Designing a minibinder against archaeal ribosomal protein uL24

How can a small protein hold on to a surface where flexible, positively charged lysines and arginines are mixed with greasy leucines and valines, mostly on loops? That was the problem posed by this site on uL24, a protein of the archaeal large ribosomal subunit.

The target sequence was: MKSKKPKKQRKSQAKKPLHQRKRLVSAHLSKELMESLKRRSIPVRKGDSVKIMRGSFKGKSGKVVKVDLRKASVYIEKITRKKTDGSEVLVPINASNLLVTALDKSDERRLKGTR

The starting binder, 78 residues long, was: DPADEELMMPVMELYMNYSAGEAREVVEKIKEAARRLPLSPMMKRMVRELIEKYERNPENFDDDLYNMIEEWLDLEDQ

Computed backbone of the complex, before any changes:
Amino acid sequence: MKSKKPKKQRKSQAKKPLHQRKRLVSAHLSKELMESLKRRSIPVRKGDSVKIMRGSFKGKSGKVVKVDLRKASVYIEKITRKKTDGSEVLVPINASNLLVTALDKSDERRLKGTR
Amino acid sequence: DPADEELMMPVMELYMNYSAGEAREVVEKIKEAARRLPLSPMMKRMVRELIEKYERNPENFDDDLYNMIEEWLDLEDQ
Repeated sequence: MKSKKPKKQRKSQAKKPLHQRKRLVSAHLSKELMESLKRRSIPVRKGDSVKIMRGSFKGKSGKVVKVDLRKASVYIEKITRKKTDGSEVLVPINASNLLVTALDKSDERRLKGTR
Repeated sequence: DPADEELMMPVMELYMNYSAGEAREVVEKIKEAARRLPLSPMMKRMVRELIEKYERNPENFDDDLYNMIEEWLDLEDQ
């Protein structure tokens, strides 16, 4: 049986849906980036380089081609599956399964001012 | 304010999916959303300032979207 204690987060998250959604598309930074930027995670953006750490695509890397904030999903270049009609579609990946290995330049400049 | 929040979701999505060369399209989407939504006076001013900054320096528009998002989130704390 899972823990049943109510989370304080439930009440405060209901008032800040954008904060919550931003957090759901955040991924951990590589050790090198964590030391350089002095933070553990960052919201993923198109153009970031990521490595998949869990799931069927574990060990694969690629650039982010799309972030879907509503579905809390990240889509990565060449990470696809085939449909029954033979076409390929990008697989939605949860950001919690990703490790950011390189940032787009504009994110680096932005991060210097966030803390 | 629900109208301000409805604007800020697509703004954040545009920021997260912005790439070089898409700045004009993003600005047009923000303008269209601002025309449609009954934004607060504060948000109207923020959107106007964002667009003016883009037209002066389009290369830094990405940073302006981030700043708008952070300012809006700070207003929620008031």

Nothing was measured in a laboratory: every structure and every outcome was computed.

At the start, M8, M9, M12 and M16 in the binder's first helix covered a patch that included target L18, V25, V67 and L69. Binder Y15, M16 and N17 made hydrogen bonds to target R45, K46 and V67, respectively. From the fourth helix, binder D63 formed a salt bridge with target R109, and binder Y66 lay against target R110. Each candidate was compared with the parent sequence, meaning the best design up to that point.

1. Grafting N57D onto the starting binder improved its predicted grip on the target. Neither asparagine nor aspartate at this loop position kept a lasting contact, but the pose shifted: binder M16 reached target P43, binder Y66 hydrogen-bonded to target R39, and binder L73 met target K22. Extra negative charge may have suited the basic surface. The mutation was carried forward.

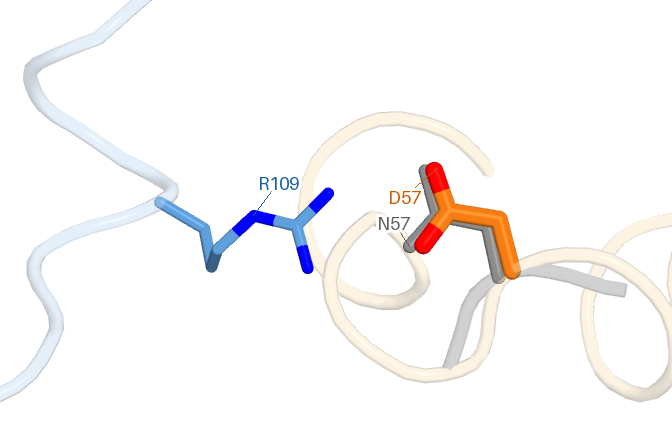
N57D near target R109, with the old binder laid onto the new pose; in close-ups the old side chain is gray, the new one orange and target residues blue. These views use one predicted model apiece and draw its polar contacts as dashes; the discussion ignores those that don't recur across predictions.

2. When M12W was introduced into the parent sequence, predicted binding declined sharply. The methionine, in the first helix, had nestled among target L18, K22, P43 and L69, whereas the tryptophan candidate could not be placed reliably. A large, rigid ring probably fitted poorly where a flexible chain had been.

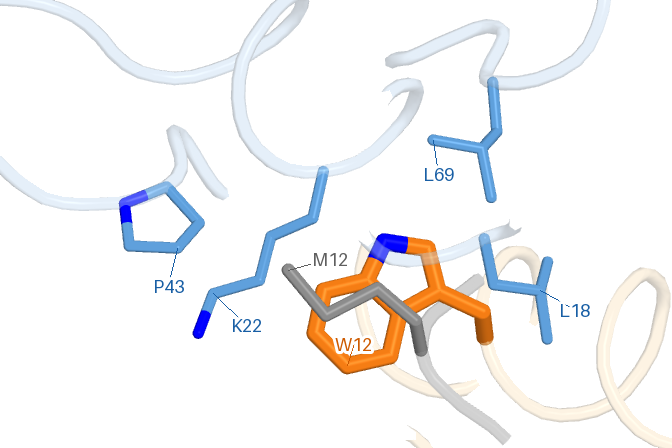
M12W with target L18, K22, P43 and L69.

3. Following Y18N, computed affinity fell far below that of the parent sequence. This loop tyrosine had only grazed target R45, yet with asparagine the binding arrangement became uncertain. So faint a contact did not explain the loss.

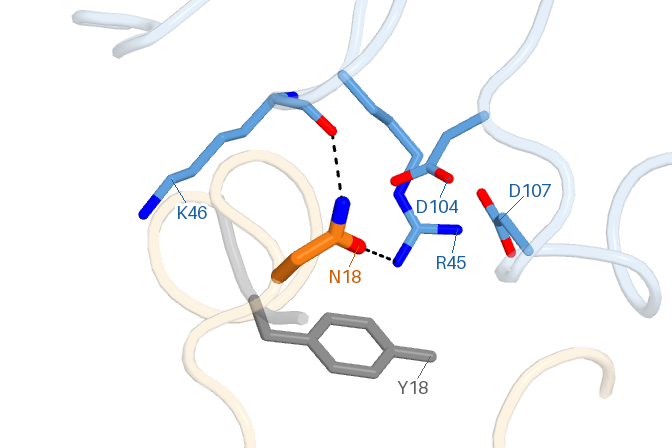
Y18N with target R45, K46, D104 and D107.

4. D77S yielded a binder expected to grip less firmly than the parent sequence. The aspartate, at the end of the fourth helix, had just brushed target H19, and the serine candidate had no dependable placement. Giving up a negative charge near a basic protein may have mattered more than that contact.

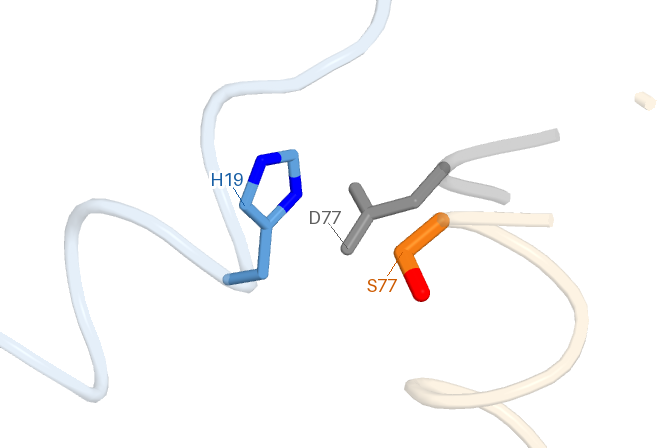
D77S with target H19.

5. In this binder, N60D greatly reduced predicted binding. The fourth-helix asparagine had hydrogen-bonded to target R109. Aspartate might seem a natural partner for arginine, but no trustworthy complex emerged. The same chemical swap had helped at binder position 57, so net charge alone was evidently a poor guide.

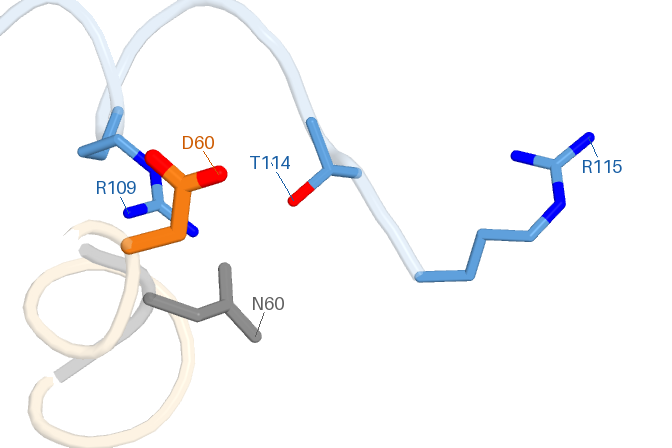
N60D with target R109, T114 and R115, the candidate laid onto the earlier design's pose.

6. Putting E70D into the parent sequence loosened its modelled grip considerably. The glutamate had reached from the fourth helix to form a salt bridge with target K22; with aspartate, the binder's position was in doubt. Aspartate kept the charge but was a methylene shorter, which suggested that reach mattered.

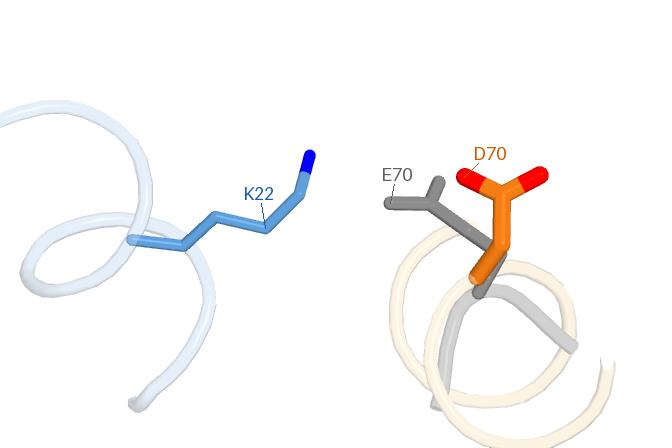
E70D with target K22, the candidate laid onto the earlier design's pose.

7. When S19W was introduced, computed binding dropped steeply. The small loop serine had made only glancing contact with target K46, and the tryptophan candidate found no convincing pose. The loop may have lacked room for so much bulk.

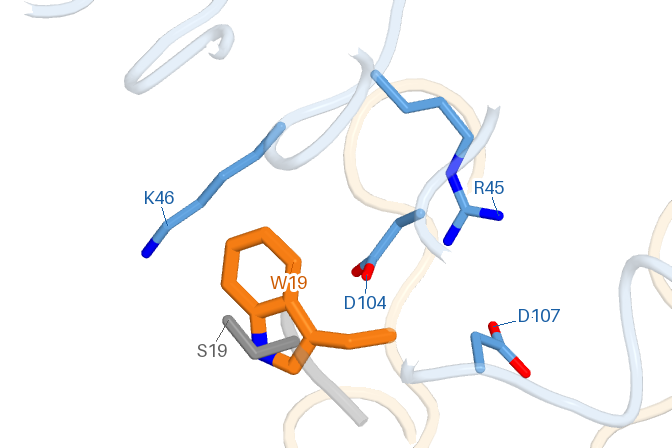
S19W with target R45, K46, D104 and D107, the candidate overlaid on the earlier design's pose.

8. Predicted affinity after E59M was much lower than that of the parent sequence. This fourth-helix glutamate had no persistent partner on the target, and the methionine candidate could not be positioned with confidence. Direct contacts offered no explanation, although longer-range electrostatic attraction may have been lost.

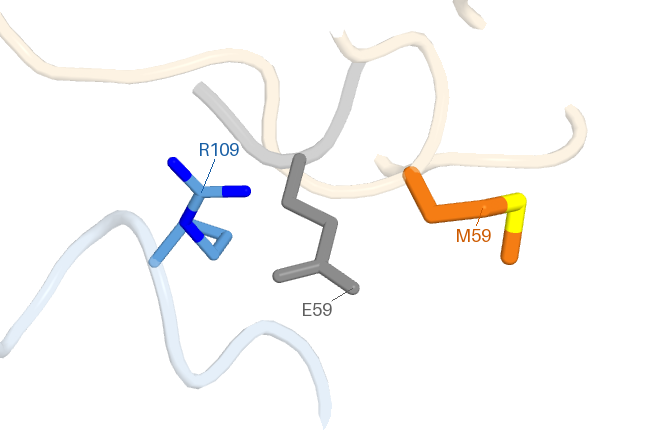
E59M with target R109, the candidate overlaid on the earlier design's pose.

9. E59F gave a binder predicted to hold the target far less firmly. There had again been no stable contact to lose, and again the new complex was uncertain. Since both a flexible and an aromatic hydrophobic residue fared badly, the glutamate's charge or polarity seemed the likeliest missing ingredient.

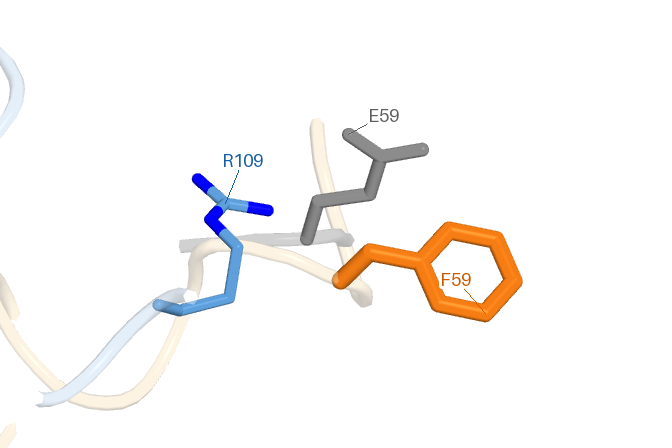
E59F with target R109, the candidate laid onto the earlier design's pose.

10. E5D cut modelled binding severely. Early in the first helix, the glutamate had only skimmed target K16, P17 and L18, and the aspartate candidate had no reliable pose. Those contacts explained little, though aspartate's shorter reach or weaker tendency to form helices could have contributed.

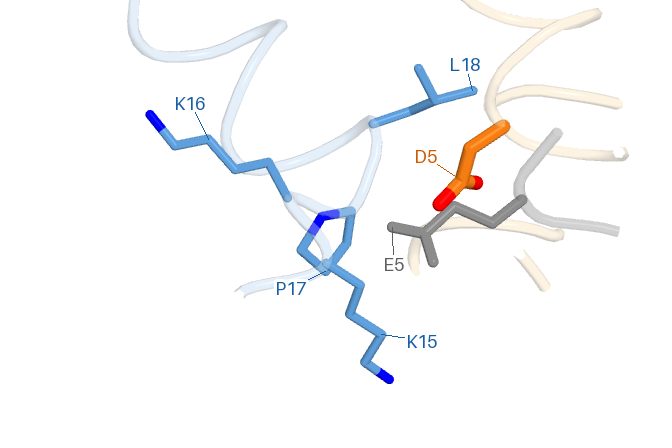
E5D with target K15, K16, P17 and L18.

11. Grafting M12L onto the parent sequence greatly loosened its predicted grip. Leucine preserved the greasy character, but methionine's fit against target L18, K22, P43 and L69 gave way to an uncertain placement. Taken with the tryptophan result, this suggested a preference for a slender, unbranched chain.

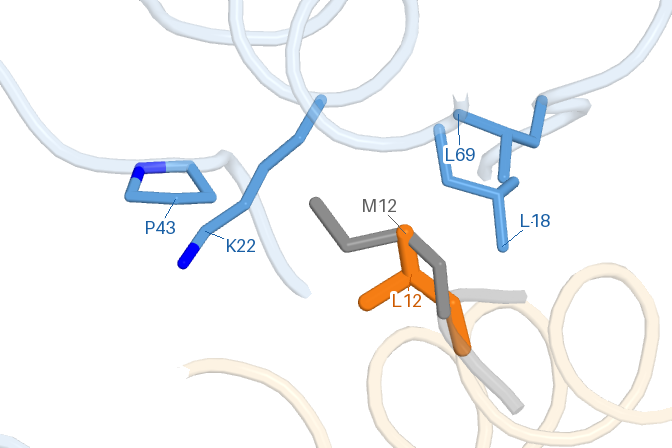
M12L with target L18, K22, P43 and L69.

12. With E13D introduced, expected binding declined steeply. This first-helix glutamate had rested against target L69, close to the like charge of target D68, and the aspartate candidate gave no credible complex. Shortening the chain may have sacrificed packing without relieving the repulsion.

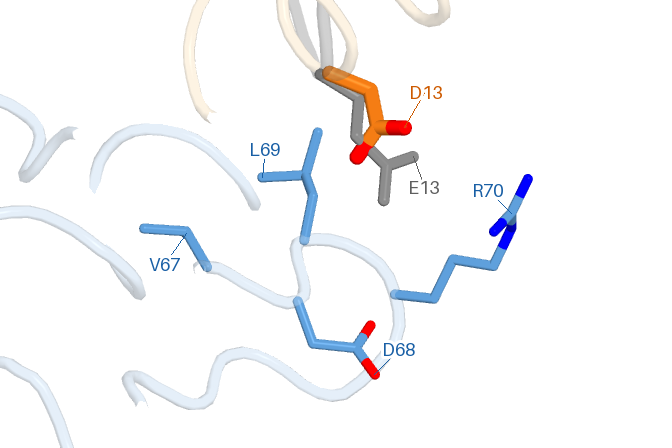
E13D with target V67, D68, L69 and R70.

13. Following D62W, computed affinity rose far above that of the parent sequence. The fourth-helix aspartate had formed a salt bridge with target R45, but had also sat near the negative target D107. Tryptophan lay against that same arginine, and probably helped by offering it a broad surface while removing the repulsion. The pose shifted too: binder E5 gained a salt bridge and packing with target K22, binder M9 moved from target R21 and L69 to that lysine, and binder M12 left target L18. The parent sequence became N57D+D62W.

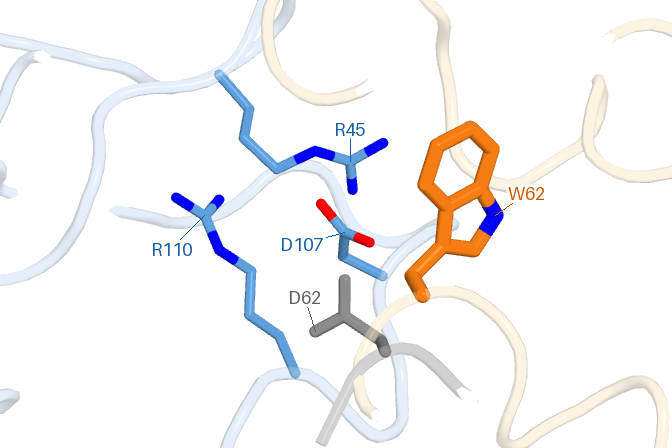
D62W with target R45, D107 and R110.

14. M16Q yielded a binder predicted to grip more firmly than the parent sequence. In the first helix, methionine had contacted target L24, V25, V67 and L69, with a main-chain hydrogen bond to target K46. Glutamine kept all of this except the L69 contact, and added hydrogen bonds to the backbone of target V25 and V44. Its amide apparently satisfied polar groups within an otherwise greasy pocket. The parent sequence became N57D+D62W+M16Q.

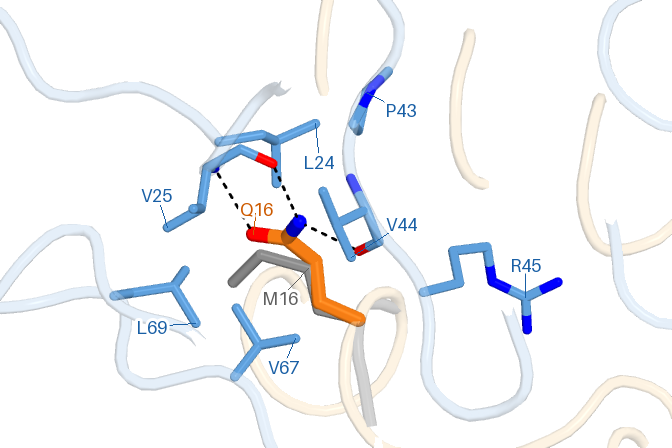
M16Q with target L24, V25, P43, V44, R45, V67 and L69.

15. In this binder, S19T did not appreciably alter predicted binding. The loop serine had lightly touched target R45 and K46, while threonine settled against the lysine. An extra methyl group seemed tolerable where tryptophan, in an earlier parent sequence, had not been. It brought no clear benefit, and serine stayed.

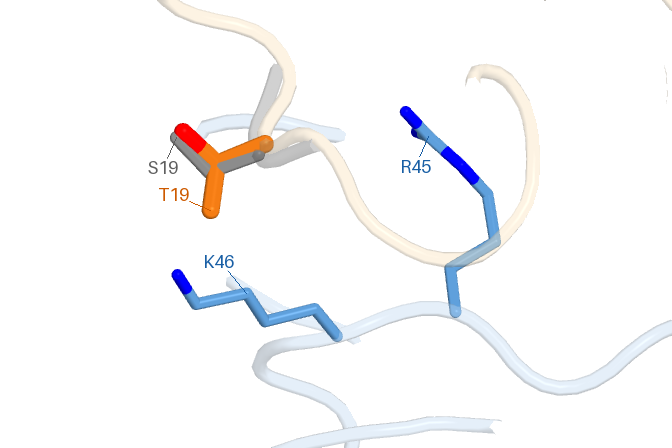
S19T with target R45 and K46.

16. Adding M9Y to the parent sequence left its modelled grip about the same. Like methionine, tyrosine leaned from the first helix onto target K22. However, binder E5 lost its salt bridge and packing with that lysine, and binder W72 lost contact with it too. The ring may simply have traded one set of interactions for another, and methionine was retained.

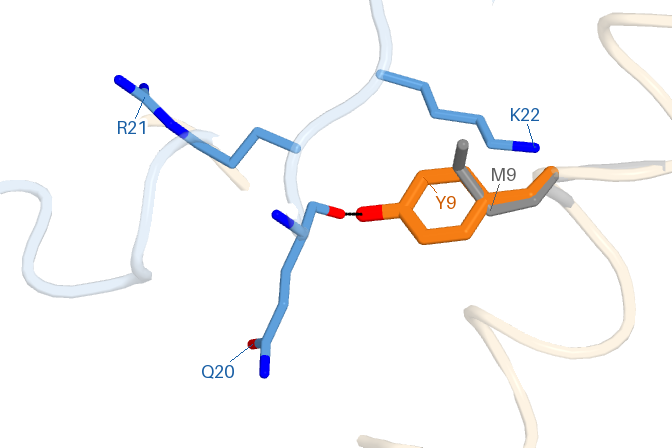
M9Y with target Q20, R21 and K22, the old binder laid onto the new pose.

17. When Q16F was introduced, predicted binding fell sharply. Phenylalanine kept the contacts with target L24, V25 and V67 and the main-chain bond to target K46, and also pressed against target P43, V44 and L69. But the hydrogen bonds to the backbone of target V25 and V44 disappeared. Binder M12 and Y15 also came away from target L24, and binder E5 lost its packing with target K22. Because methionine had lacked those hydrogen bonds too, the ring's bulk may have added a further cost by displacing its neighbours. Glutamine stayed.

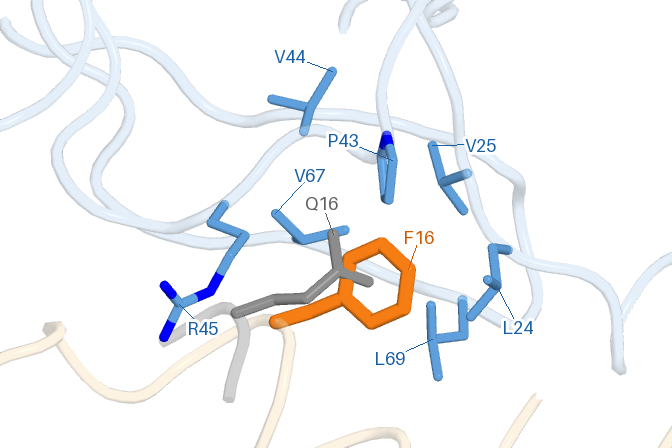
Q16F with target L24, V25, P43, V44, R45, V67 and L69.

The best design overall was M16Q+N57D+D62W, which had a confidently modelled interface and far better predicted binding than the start.

Its sequence was: DPADEELMMPVMELYQNYSAGEAREVVEKIKEAARRLPLSPMMKRMVRELIEKYERDPENFWDDLYNMIEEWLDLEDQ

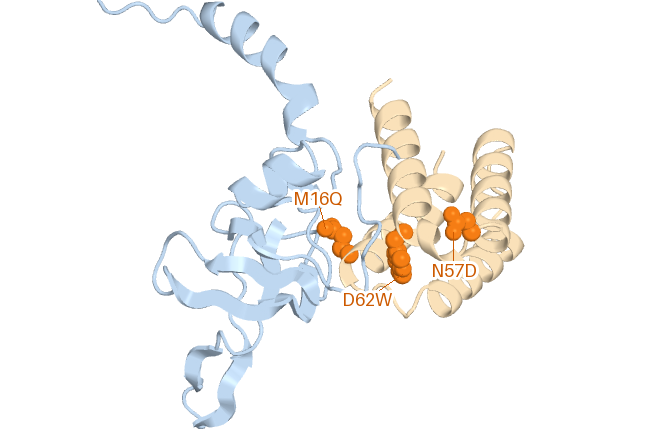
The whole final complex, with the target pale blue, the binder pale orange and the side chains that differ from the start as orange spheres.

So what did this target want from a binder? Along the first helix, the predictions favored close packing combined with hydrogen bonds to the target's backbone. Binder position 16 did best with glutamine, whose amide reached target V25 and V44, and position 12 with flexible methionine, which ended up against target R23, L24 and L69. Binder Y15 and N17, never varied, extended this surface to target P43, R45 and V67.

On the fourth helix, the predictions favored tryptophan over aspartate at binder position 62, where target R45 had an acidic neighbour. Binder Y66 and I69 covered target L24, and binder D63 hydrogen-bonded to the backbone of target L111. Around this core, binder E5, D57 and D77 formed salt bridges with target K22, R109 and R21, respectively.

The predictions argued against large rings at binder positions 12, 16 and 19, leucine at 12, shortened glutamates at 5, 13 and 70, and hydrophobic residues at 59. They also favored keeping binder Y18, N60 and D77 over the replacements tried. Most of those warnings came from uncertain complexes, before D62W shifted the pose, so their structural causes remained tentative. Overall, the predictions favored acids placed to meet basic side chains, an aromatic surface where the target's charges were mixed, and an amide where its backbone lay open.